# Nanobody substitutions against an ACT domain-containing protein

The binder covered a surface of the ACT domain-containing protein from Desulfosarcina ovata where a helix lies beside strands and the C-terminal tail. Hydrophobic side chains there are bordered by charged and polar ones.

Target sequence: MTLNLKLLPDHLAVCRLPAKRAVPAWALSGTLHAIVWTTEETSIVCQAADVPEDVRAERGWRALAIDGPLDFALTGILVKIAQPLSDAGIPIFALSTFDTDYVLVKDSNLKRAINALAEAGHHVQSIP

Starting nanobody (VHH): EVQLVESGGGLVQAGGSLRLSCVASGIDISDDSVAWYRQPPGNERDWVATIFKEKTEYADSVKGRFTVSRDNAKNTLYLQMNSLEPEDTATYYCWDISDDIWGQGTLVTVSS

Predicted complex (target, then binder):
């Protein structure tokens, strides 16, 4: 199955804050931003440039969005993207929304990731 | 310095042909997924064609009229545009998807 993806313009960071932290103002910009609260942490995906230097973060992420909306009854959509990247030895950070899935790769791996996805028959496009 | 430079644009009559070139310097695009996009005046950029290795894909609006190709020895991407229509008027950009690098564009104007 061929999937269409979009390469988002955002240069993202994945940040860790203590559990139950309120949403910081710096986390709210860009095409994609996400906050997940667990009993163990507050995990944030946002524009890397907006993240304060004293915040524990992994910077240098680029996001590939699977074109949606995806039907909830579909299976294996994320794995169709994750498997070629895993086979190429590329670490990912994944997240899901109501409409679709996002796969993040480090900027240093972007060329290899795009080529692995193209080899697998998937299409990566620009957002308008 | 890494850059993509498009050329070959210009004014052409409807029904005519043009060949666009996109020359890469500072990077090797031979194994990359590389695409043509176009931006009509006052509109958003639209996908035109993509090439990866021997595989090519086209937007429905250009299928059968446009052909994407590349010359790896010259590190160059081409777009052959035949049977041009006024609706093909746009600035044409190349995009090295794998390196996320865009050219500055070349203007194509198709007169009726």
């Amino acid at each position: 199955m061929t999937l269409n993806l979009k390469l988002l313009p955002d240069h993202l960071a994945v940040c860790r804050l203590p559990a139950k932290r309120a949403v910081p103002a710096w986390a709210l910009s860009g095409t994609l931003h996400a906050i997940v609260w667990t009993t163990e942490e507050t995990s944030i995906v946002c524009q890397a440039a907006d993240v304060p230097e004293d915040v524990r973060a992994e910077r240098g992420w680029r996001a590939l969005a699977i074109d949606g909306p995806l039907d909830f009854a579909l299976t294996g959509i994320l794995v169709k993207i994750a498997q070629p990247l895993s086979d190429a030895g590329i670490p990912i950070f994944a997240l899901s929304t109501f409409d679709t899935d996002y796969v993040l790769v480090k900027d240093s791996n972007l060329k290899r990731a795009i080529n692995a996805l193209a080899e697998a028959g998937h299409h990566v496009q620009s957002i308008p | 310095e890494v850059q993509l430079v498009e050329s070959g644009g210009g004014l052409v009559q409807a029904g005519g042909s043009l060949r666009l070139s996109c020359v890469a310097s500072g990077i090797d695009i031979s194994d990359d997924s590389v695409a043509w996009y176009r931006q009509p005046p006052g509109n958003e950029r639209d996908w035109v064609a993509t090439i990866f290795k021997e595989k090519t894909e086209y937007a429905d609006s250009v299928k059968g009229r446009f052909t994407v190709s590349r010359d790896n020895a010259k590190n160059t991407l081409y777009l052959q545009m035949n049977s041009l229509e006024p609706e093909d008027t746009a600035t044409y950009y190349c995009w090295d998807i794998s390196d996320d690098i865009w050219g500055q564009g070349t203007l194509v104007t198709v007169s009726s």

All structures and outcomes here were computed, and none was measured in an assay. Numbering is sequential along each chain and follows no antibody scheme.

Initially, the binder's CDR1 reached target K111, and CDR2 lay against N115, A118, E119 and H123. CDR3 spanned helix residues K111 and I114, strand residues L7 and R62, and the stretch from V124 to S126. Each mutant was compared with its parent sequence, the best design up to then. All substitutions were in the binder.

## 1. Position 32

D to S at position 32, in CDR1, ranked better. The salt bridge to target K111 became a hydrogen bond, and binder D31 gained a backbone hydrogen bond to target N115. With other acidic residues near K111, a small neutral side chain may have let the loop settle. This mutant became the parent sequence.

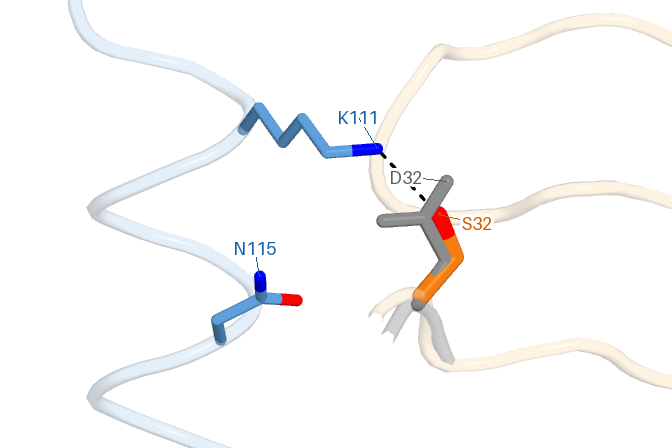
D to S at position 32, with the old side chain gray, the new one orange, and target K111 and N115 blue. Throughout, dashed lines are the polar contacts of just the one model drawn; the description keeps to bonds found in a majority of the models.

## 2. Position 31

D to W at position 31, in CDR1, ranked far worse and was discarded. D31 had formed a salt bridge with target K111 and a backbone hydrogen bond to N115. The mutant could not be placed reliably, perhaps because of lost charge or added bulk.

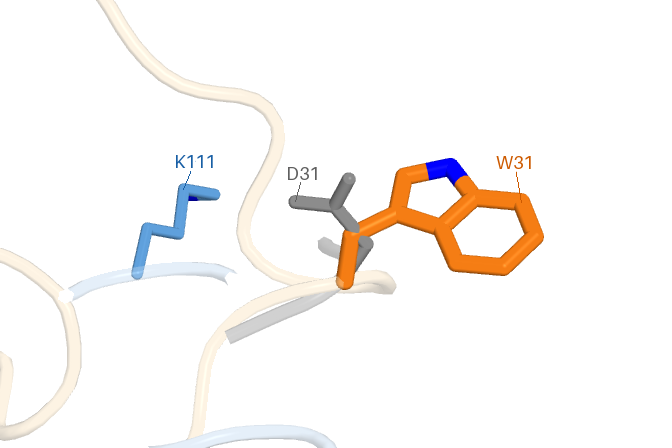
D to W at position 31, overlaid on the parent's pose beside target K111.

## 3. Positions 28, 95 and 97

D to G at position 28, W to L at position 95 and I to V at position 97 were together far inferior by the score. In CDR1, D28 had only grazed target K111. In CDR3, W95 had covered target L7, Q125 and S126, and I97 had met I114 and V124. No dependable pose emerged, and no single substitution could be blamed.

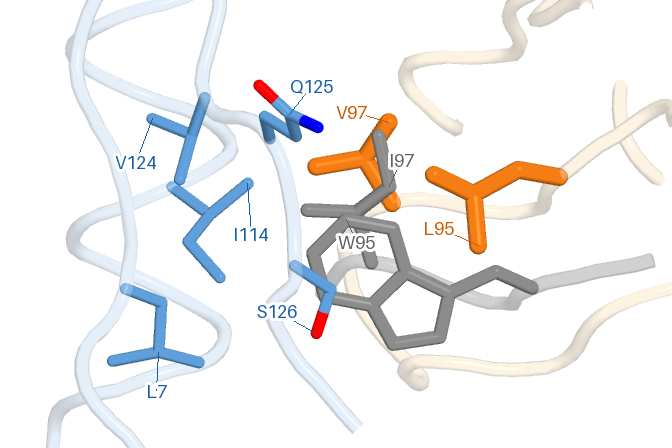
W to L at position 95 and I to V at position 97, near target L7, I114 and V124.

## 4. Positions 57 and 95

With E to K at position 57 and W to P at position 95, the modelled interface improved. Position 57, in CDR2, stayed against target H123, while P95 made no lasting contact. Binder S33 gained a backbone hydrogen bond to target N115, and framework W47 engaged target H123 and Q125. Binder S32, I97 and S98 lost contacts with target K111, V124 and I114, respectively. This mixed exchange did not clearly explain the gain. Both substitutions were carried forward.

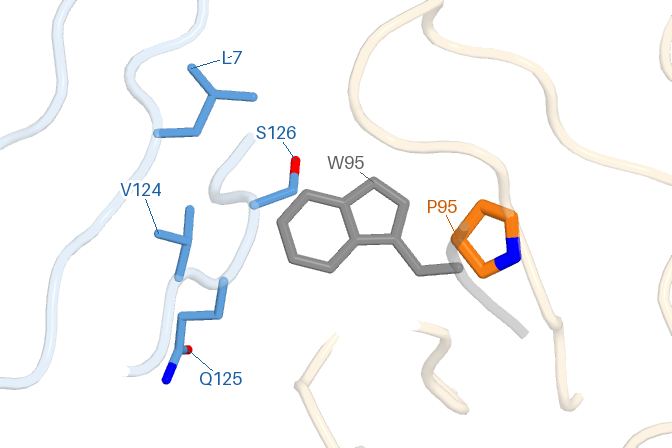
W to P at position 95, near target L7, Q125 and S126.

## 5. Positions 27 and 97

I to Q at position 27 with I to Y at position 97 ranked worse. Q27, in CDR1, lost a marginal contact with target K111. Y97 kept target L7, I114 and S126 and added Q125 and V124, hydrogen bonding to the latter's backbone. Binder S98, however, lost its hydrogen bond to K111, suggesting that the ring disturbed its neighbour. Neither substitution was kept.

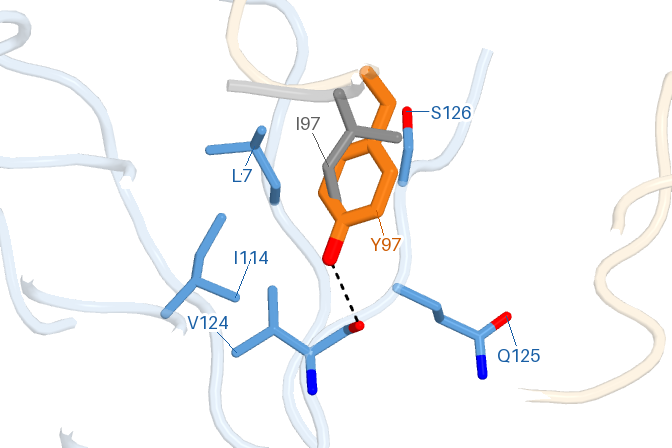
I to Y at position 97, near target L7, I114 and V124.

## 6. Positions 53 and 98

K to L at position 53 with S to K at position 98 ranked far worse. K53, in CDR2, had paired with target E119, and S98 had hydrogen bonded to target K111. Removing a salt bridge while putting positive charge beside K111 may explain why no reliable pose was found.

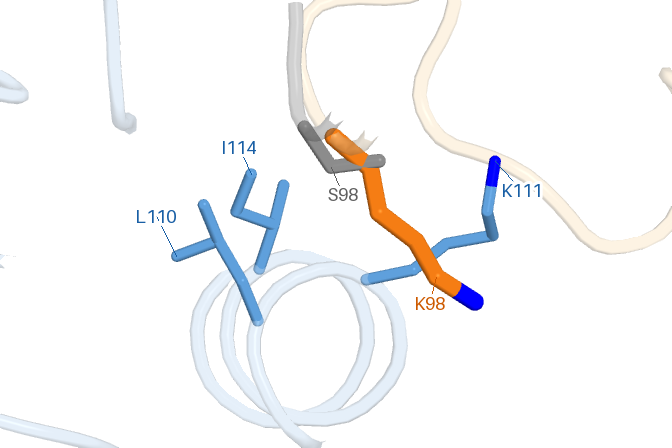
S to K at position 98, overlaid on the parent's pose near target L110, K111 and I114.

## 7. Position 97

I to V at position 97 was inferior by the score. I97 had reached target L7, I114 and S126, whereas V97 touched only S126. In this P95 background, valine was probably too short to reach the hydrophobic patch. The parent sequence stayed.

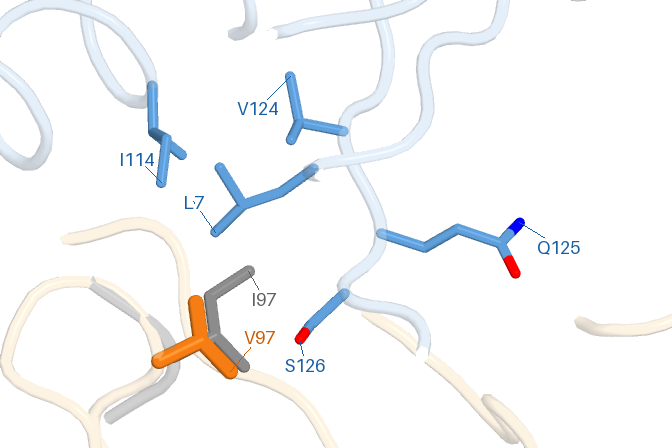
I to V at position 97, near target L7, I114 and S126.

## 8. Positions 33, 95 and 97

S to V at position 33, P to W at position 95 and I to V at position 97 were jointly superior by the score. V33, in CDR1, traded a backbone hydrogen bond to target N115 for packing against I114. W95 again covered target L7, Q125 and S126, and V97 met I114 and V124. Binder D31, S32 and S98 gained polar contacts with target K111, while framework W47 and T50 lost contacts around target H123.

Valine at 97 may have sufficed once V33 and W95 shared the patch, though their contributions were not separated. This became the parent sequence.

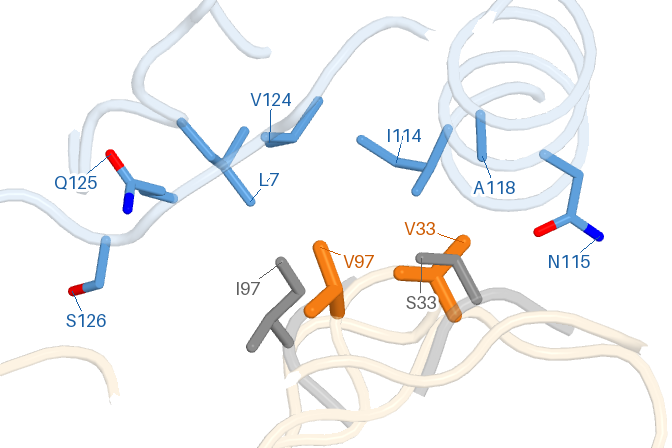
S to V at position 33 and I to V at position 97, near target I114, N115 and V124.

## 9. Positions 52 and 53

After F to G at position 52 and K to Y at position 53, the modelled interface deteriorated sharply. F52 had rested on target N115, A118 and E119, and K53 had formed a salt bridge with E119. No trustworthy pose remained, plausibly because CDR2 lost both packing and charge pairing on the helix.

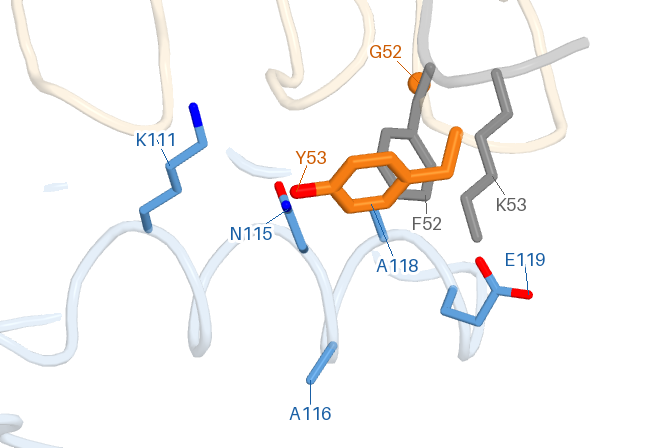
F to G at position 52 and K to Y at position 53, overlaid on the parent's pose near target N115, A118 and E119.

## 10. Positions 31, 98 and 100

D to R at position 31, S to L at position 98 and D to A at position 100 ranked far worse. D31 and D100 had paired with target K111 and R62, and S98 had hydrogen bonded to K111 and N115. The mutant's placement was uncertain, but its charges probably suited this basic region poorly.

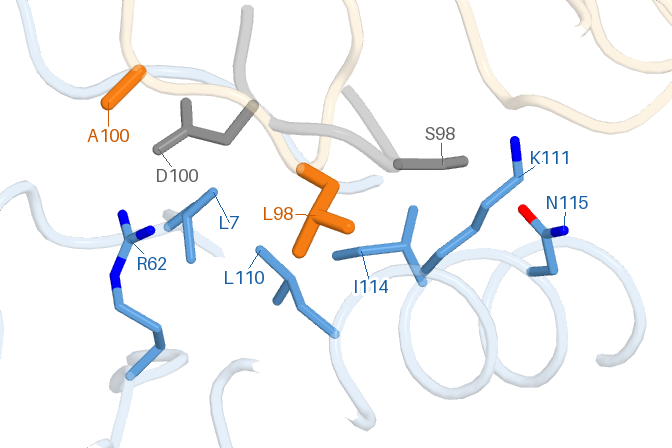
S to L at position 98 and D to A at position 100, overlaid on the parent's pose near target R62, K111 and N115.

## 11. Position 100

D to S at position 100, in CDR3, was far inferior by the score. Serine kept neither the salt bridge to target R62 nor the packing against L7. Binder D31 also lost its salt bridge to K111, and framework packing shifted from target S126 and P128 toward H123 and Q125. D100 thus appeared to help orient the whole binder, and it was retained.

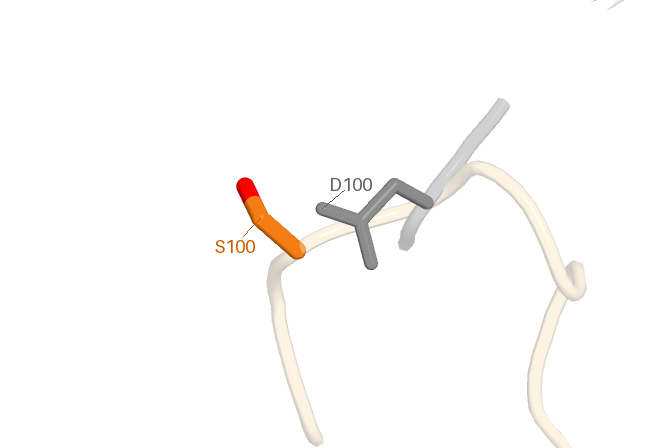
D to S at position 100, with the parent overlaid on the new pose and no target residue near enough to draw.

## 12. Position 52

F to H at position 52 ranked far worse. Histidine still touched target A118 and E119 but lost N115, while binder D99 gained packing against target K111. The smaller, more polar ring probably covered the helix less well, although the contact changes seemed modest for so large a drop.

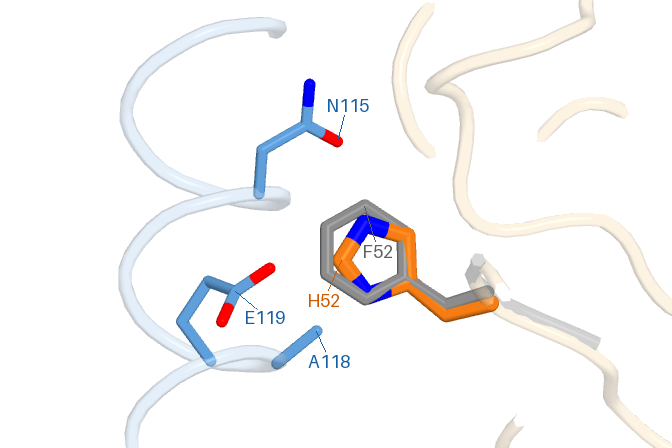
F to H at position 52, beside target N115, A118 and E119.

## 13. Positions 98 and 100

With S to R at position 98 and D to S at position 100, the modelled interface deteriorated greatly, leaving no credible pose. The salt bridge to target R62 was removed, and a long cation replaced the serine bonded to target K111 and N115. Since S100 alone had been very costly, arginine's share was unknown.

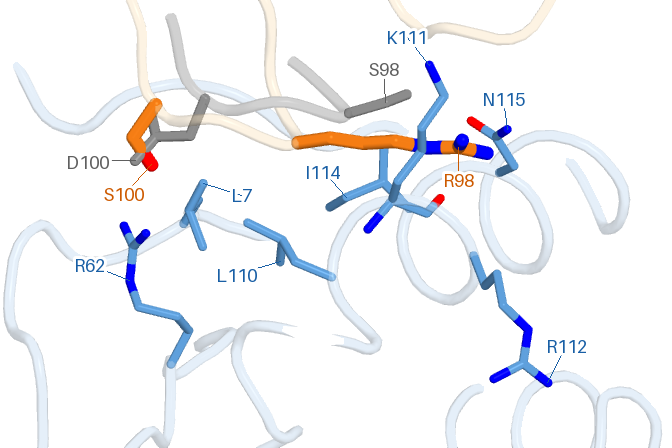
S to R at position 98 and D to S at position 100, overlaid on the parent's pose near target R62, K111 and N115.

## 14. Positions 33 and 95

V to I at position 33 with W to Y at position 95 was far inferior by the score. V33 had contacted target I114, and W95 had spanned L7, Q125 and S126. Without a reliable pose, contacts could not explain why these conservative substitutions cost so much.

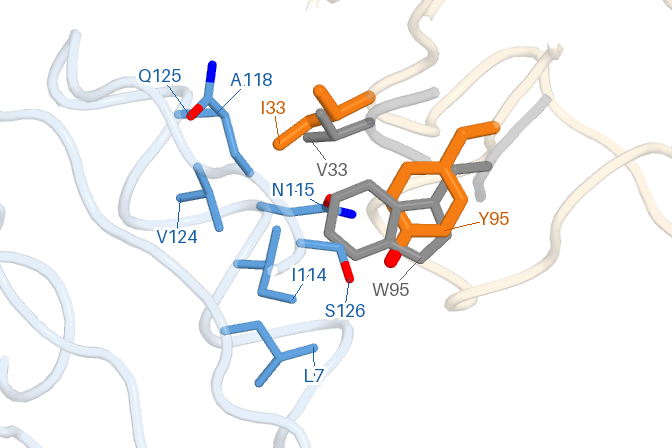
V to I at position 33 and W to Y at position 95, near target L7, I114 and Q125.

## 15. Position 33

V to M at position 33 ranked about the same. Methionine kept target I114 and extended to A118, H123 and V124. There was apparently room for a flexible hydrophobic chain, but the wider contact brought no advantage, so V33 stayed.

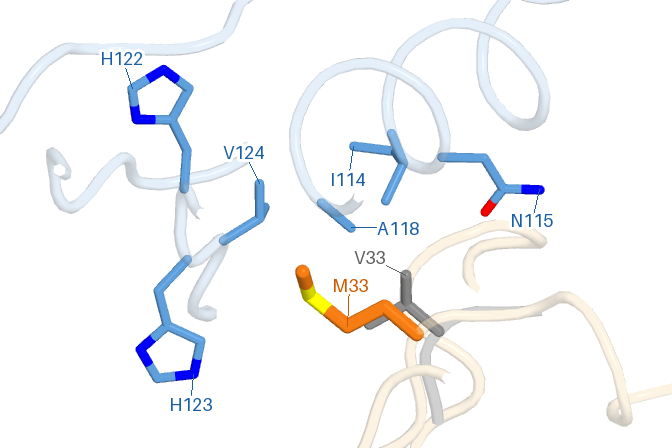
V to M at position 33, near target I114, A118, H123 and V124.

## 16. Positions 52 and 97

F to N at position 52 with V to W at position 97 ranked far worse and could not be placed with confidence. Asparagine removed the ring covering target N115, A118 and E119, while tryptophan may have crowded I114 and V124. Either could have caused the drop.

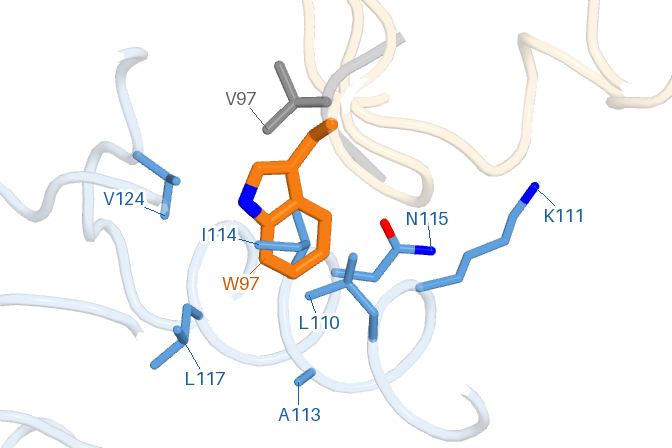
V to W at position 97, overlaid on the parent's pose near target I114 and V124.

## 17. Positions 32, 52 and 97

S to V at position 32, F to Y at position 52 and V to S at position 97 proved far inferior by the score. They removed a hydroxyl bonded to target K111, added one to the ring on the helix, and put a polar group by target I114 and V124. The pose was unresolved, as was each substitution's role.

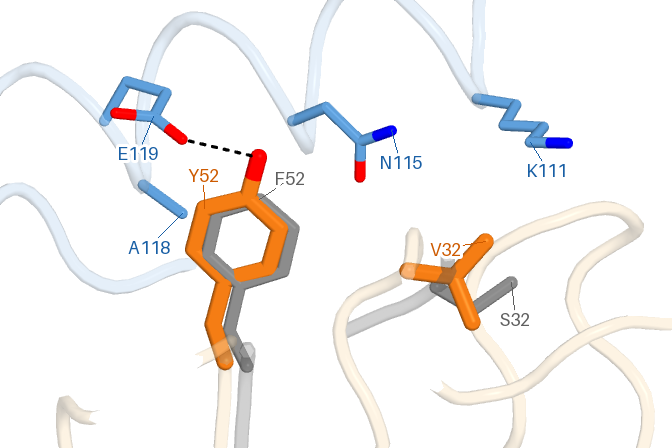
S to V at position 32 and F to Y at position 52, near target K111, N115, A118 and E119.

## 18. Positions 97 and 98

V to N at position 97 with S to I at position 98 ranked far worse. V97 had lain against target I114 and V124, and S98 had hydrogen bonded to N115. Reversing this hydrophobic and polar pattern probably mismatched the surface, and no dependable pose emerged.

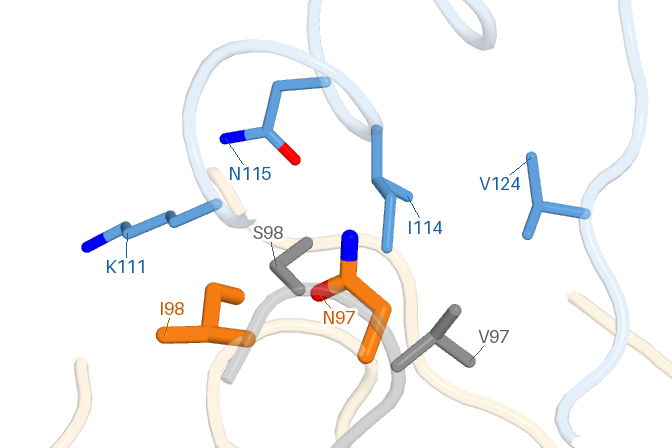
V to N at position 97 and S to I at position 98, near target K111, I114, N115 and V124.

## The resulting design

Mutant 8 was best overall, ranking far better than the start with a confidently predicted interface. It carried D to S at position 32, S to V at position 33, E to K at position 57 and I to V at position 97.

Final sequence: EVQLVESGGGLVQAGGSLRLSCVASGIDISDSVVAWYRQPPGNERDWVATIFKEKTKYADSVKGRFTVSRDNAKNTLYLQMNSLEPEDTATYYCWDVSDDIWGQGTLVTVSS

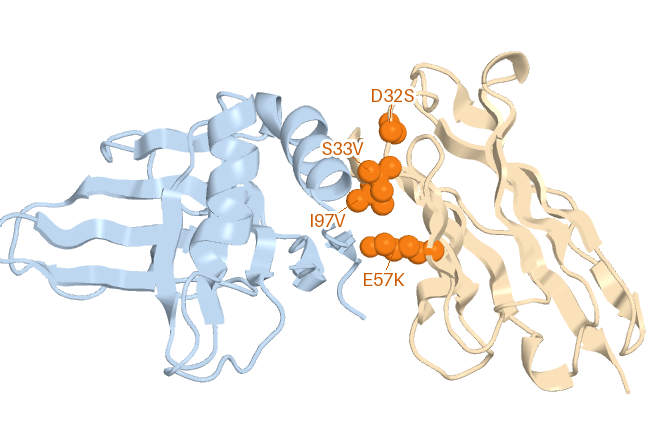
The final complex, with the target pale blue, the binder pale orange and side chains that differ from the start as orange spheres.

## What this target wants

The predictions favored a hydrophobic centre, with binder V33 and V97 against target I114 and binder W95 across L7, Q125 and S126. These positions seemed context dependent: methionine was tolerated at 33, proline at 95 appeared in an improved mutant, and valine at 97 ranked below isoleucine alongside that proline.

Around the centre, they favored acidic D31 and D99 and small polar S32 and S98 facing target K111, and basic K53 facing target E119. Single substitutions gave the clearest support to S32, D31, the D100 pairing with target R62, and the F52 ring on the helix.

The predictions disfavored giving up the acid at 31 or 100, or replacing F52. Mutants with aromatic or polar residues at 97, or larger ones at 98, also ranked worse, though each carried other substitutions too.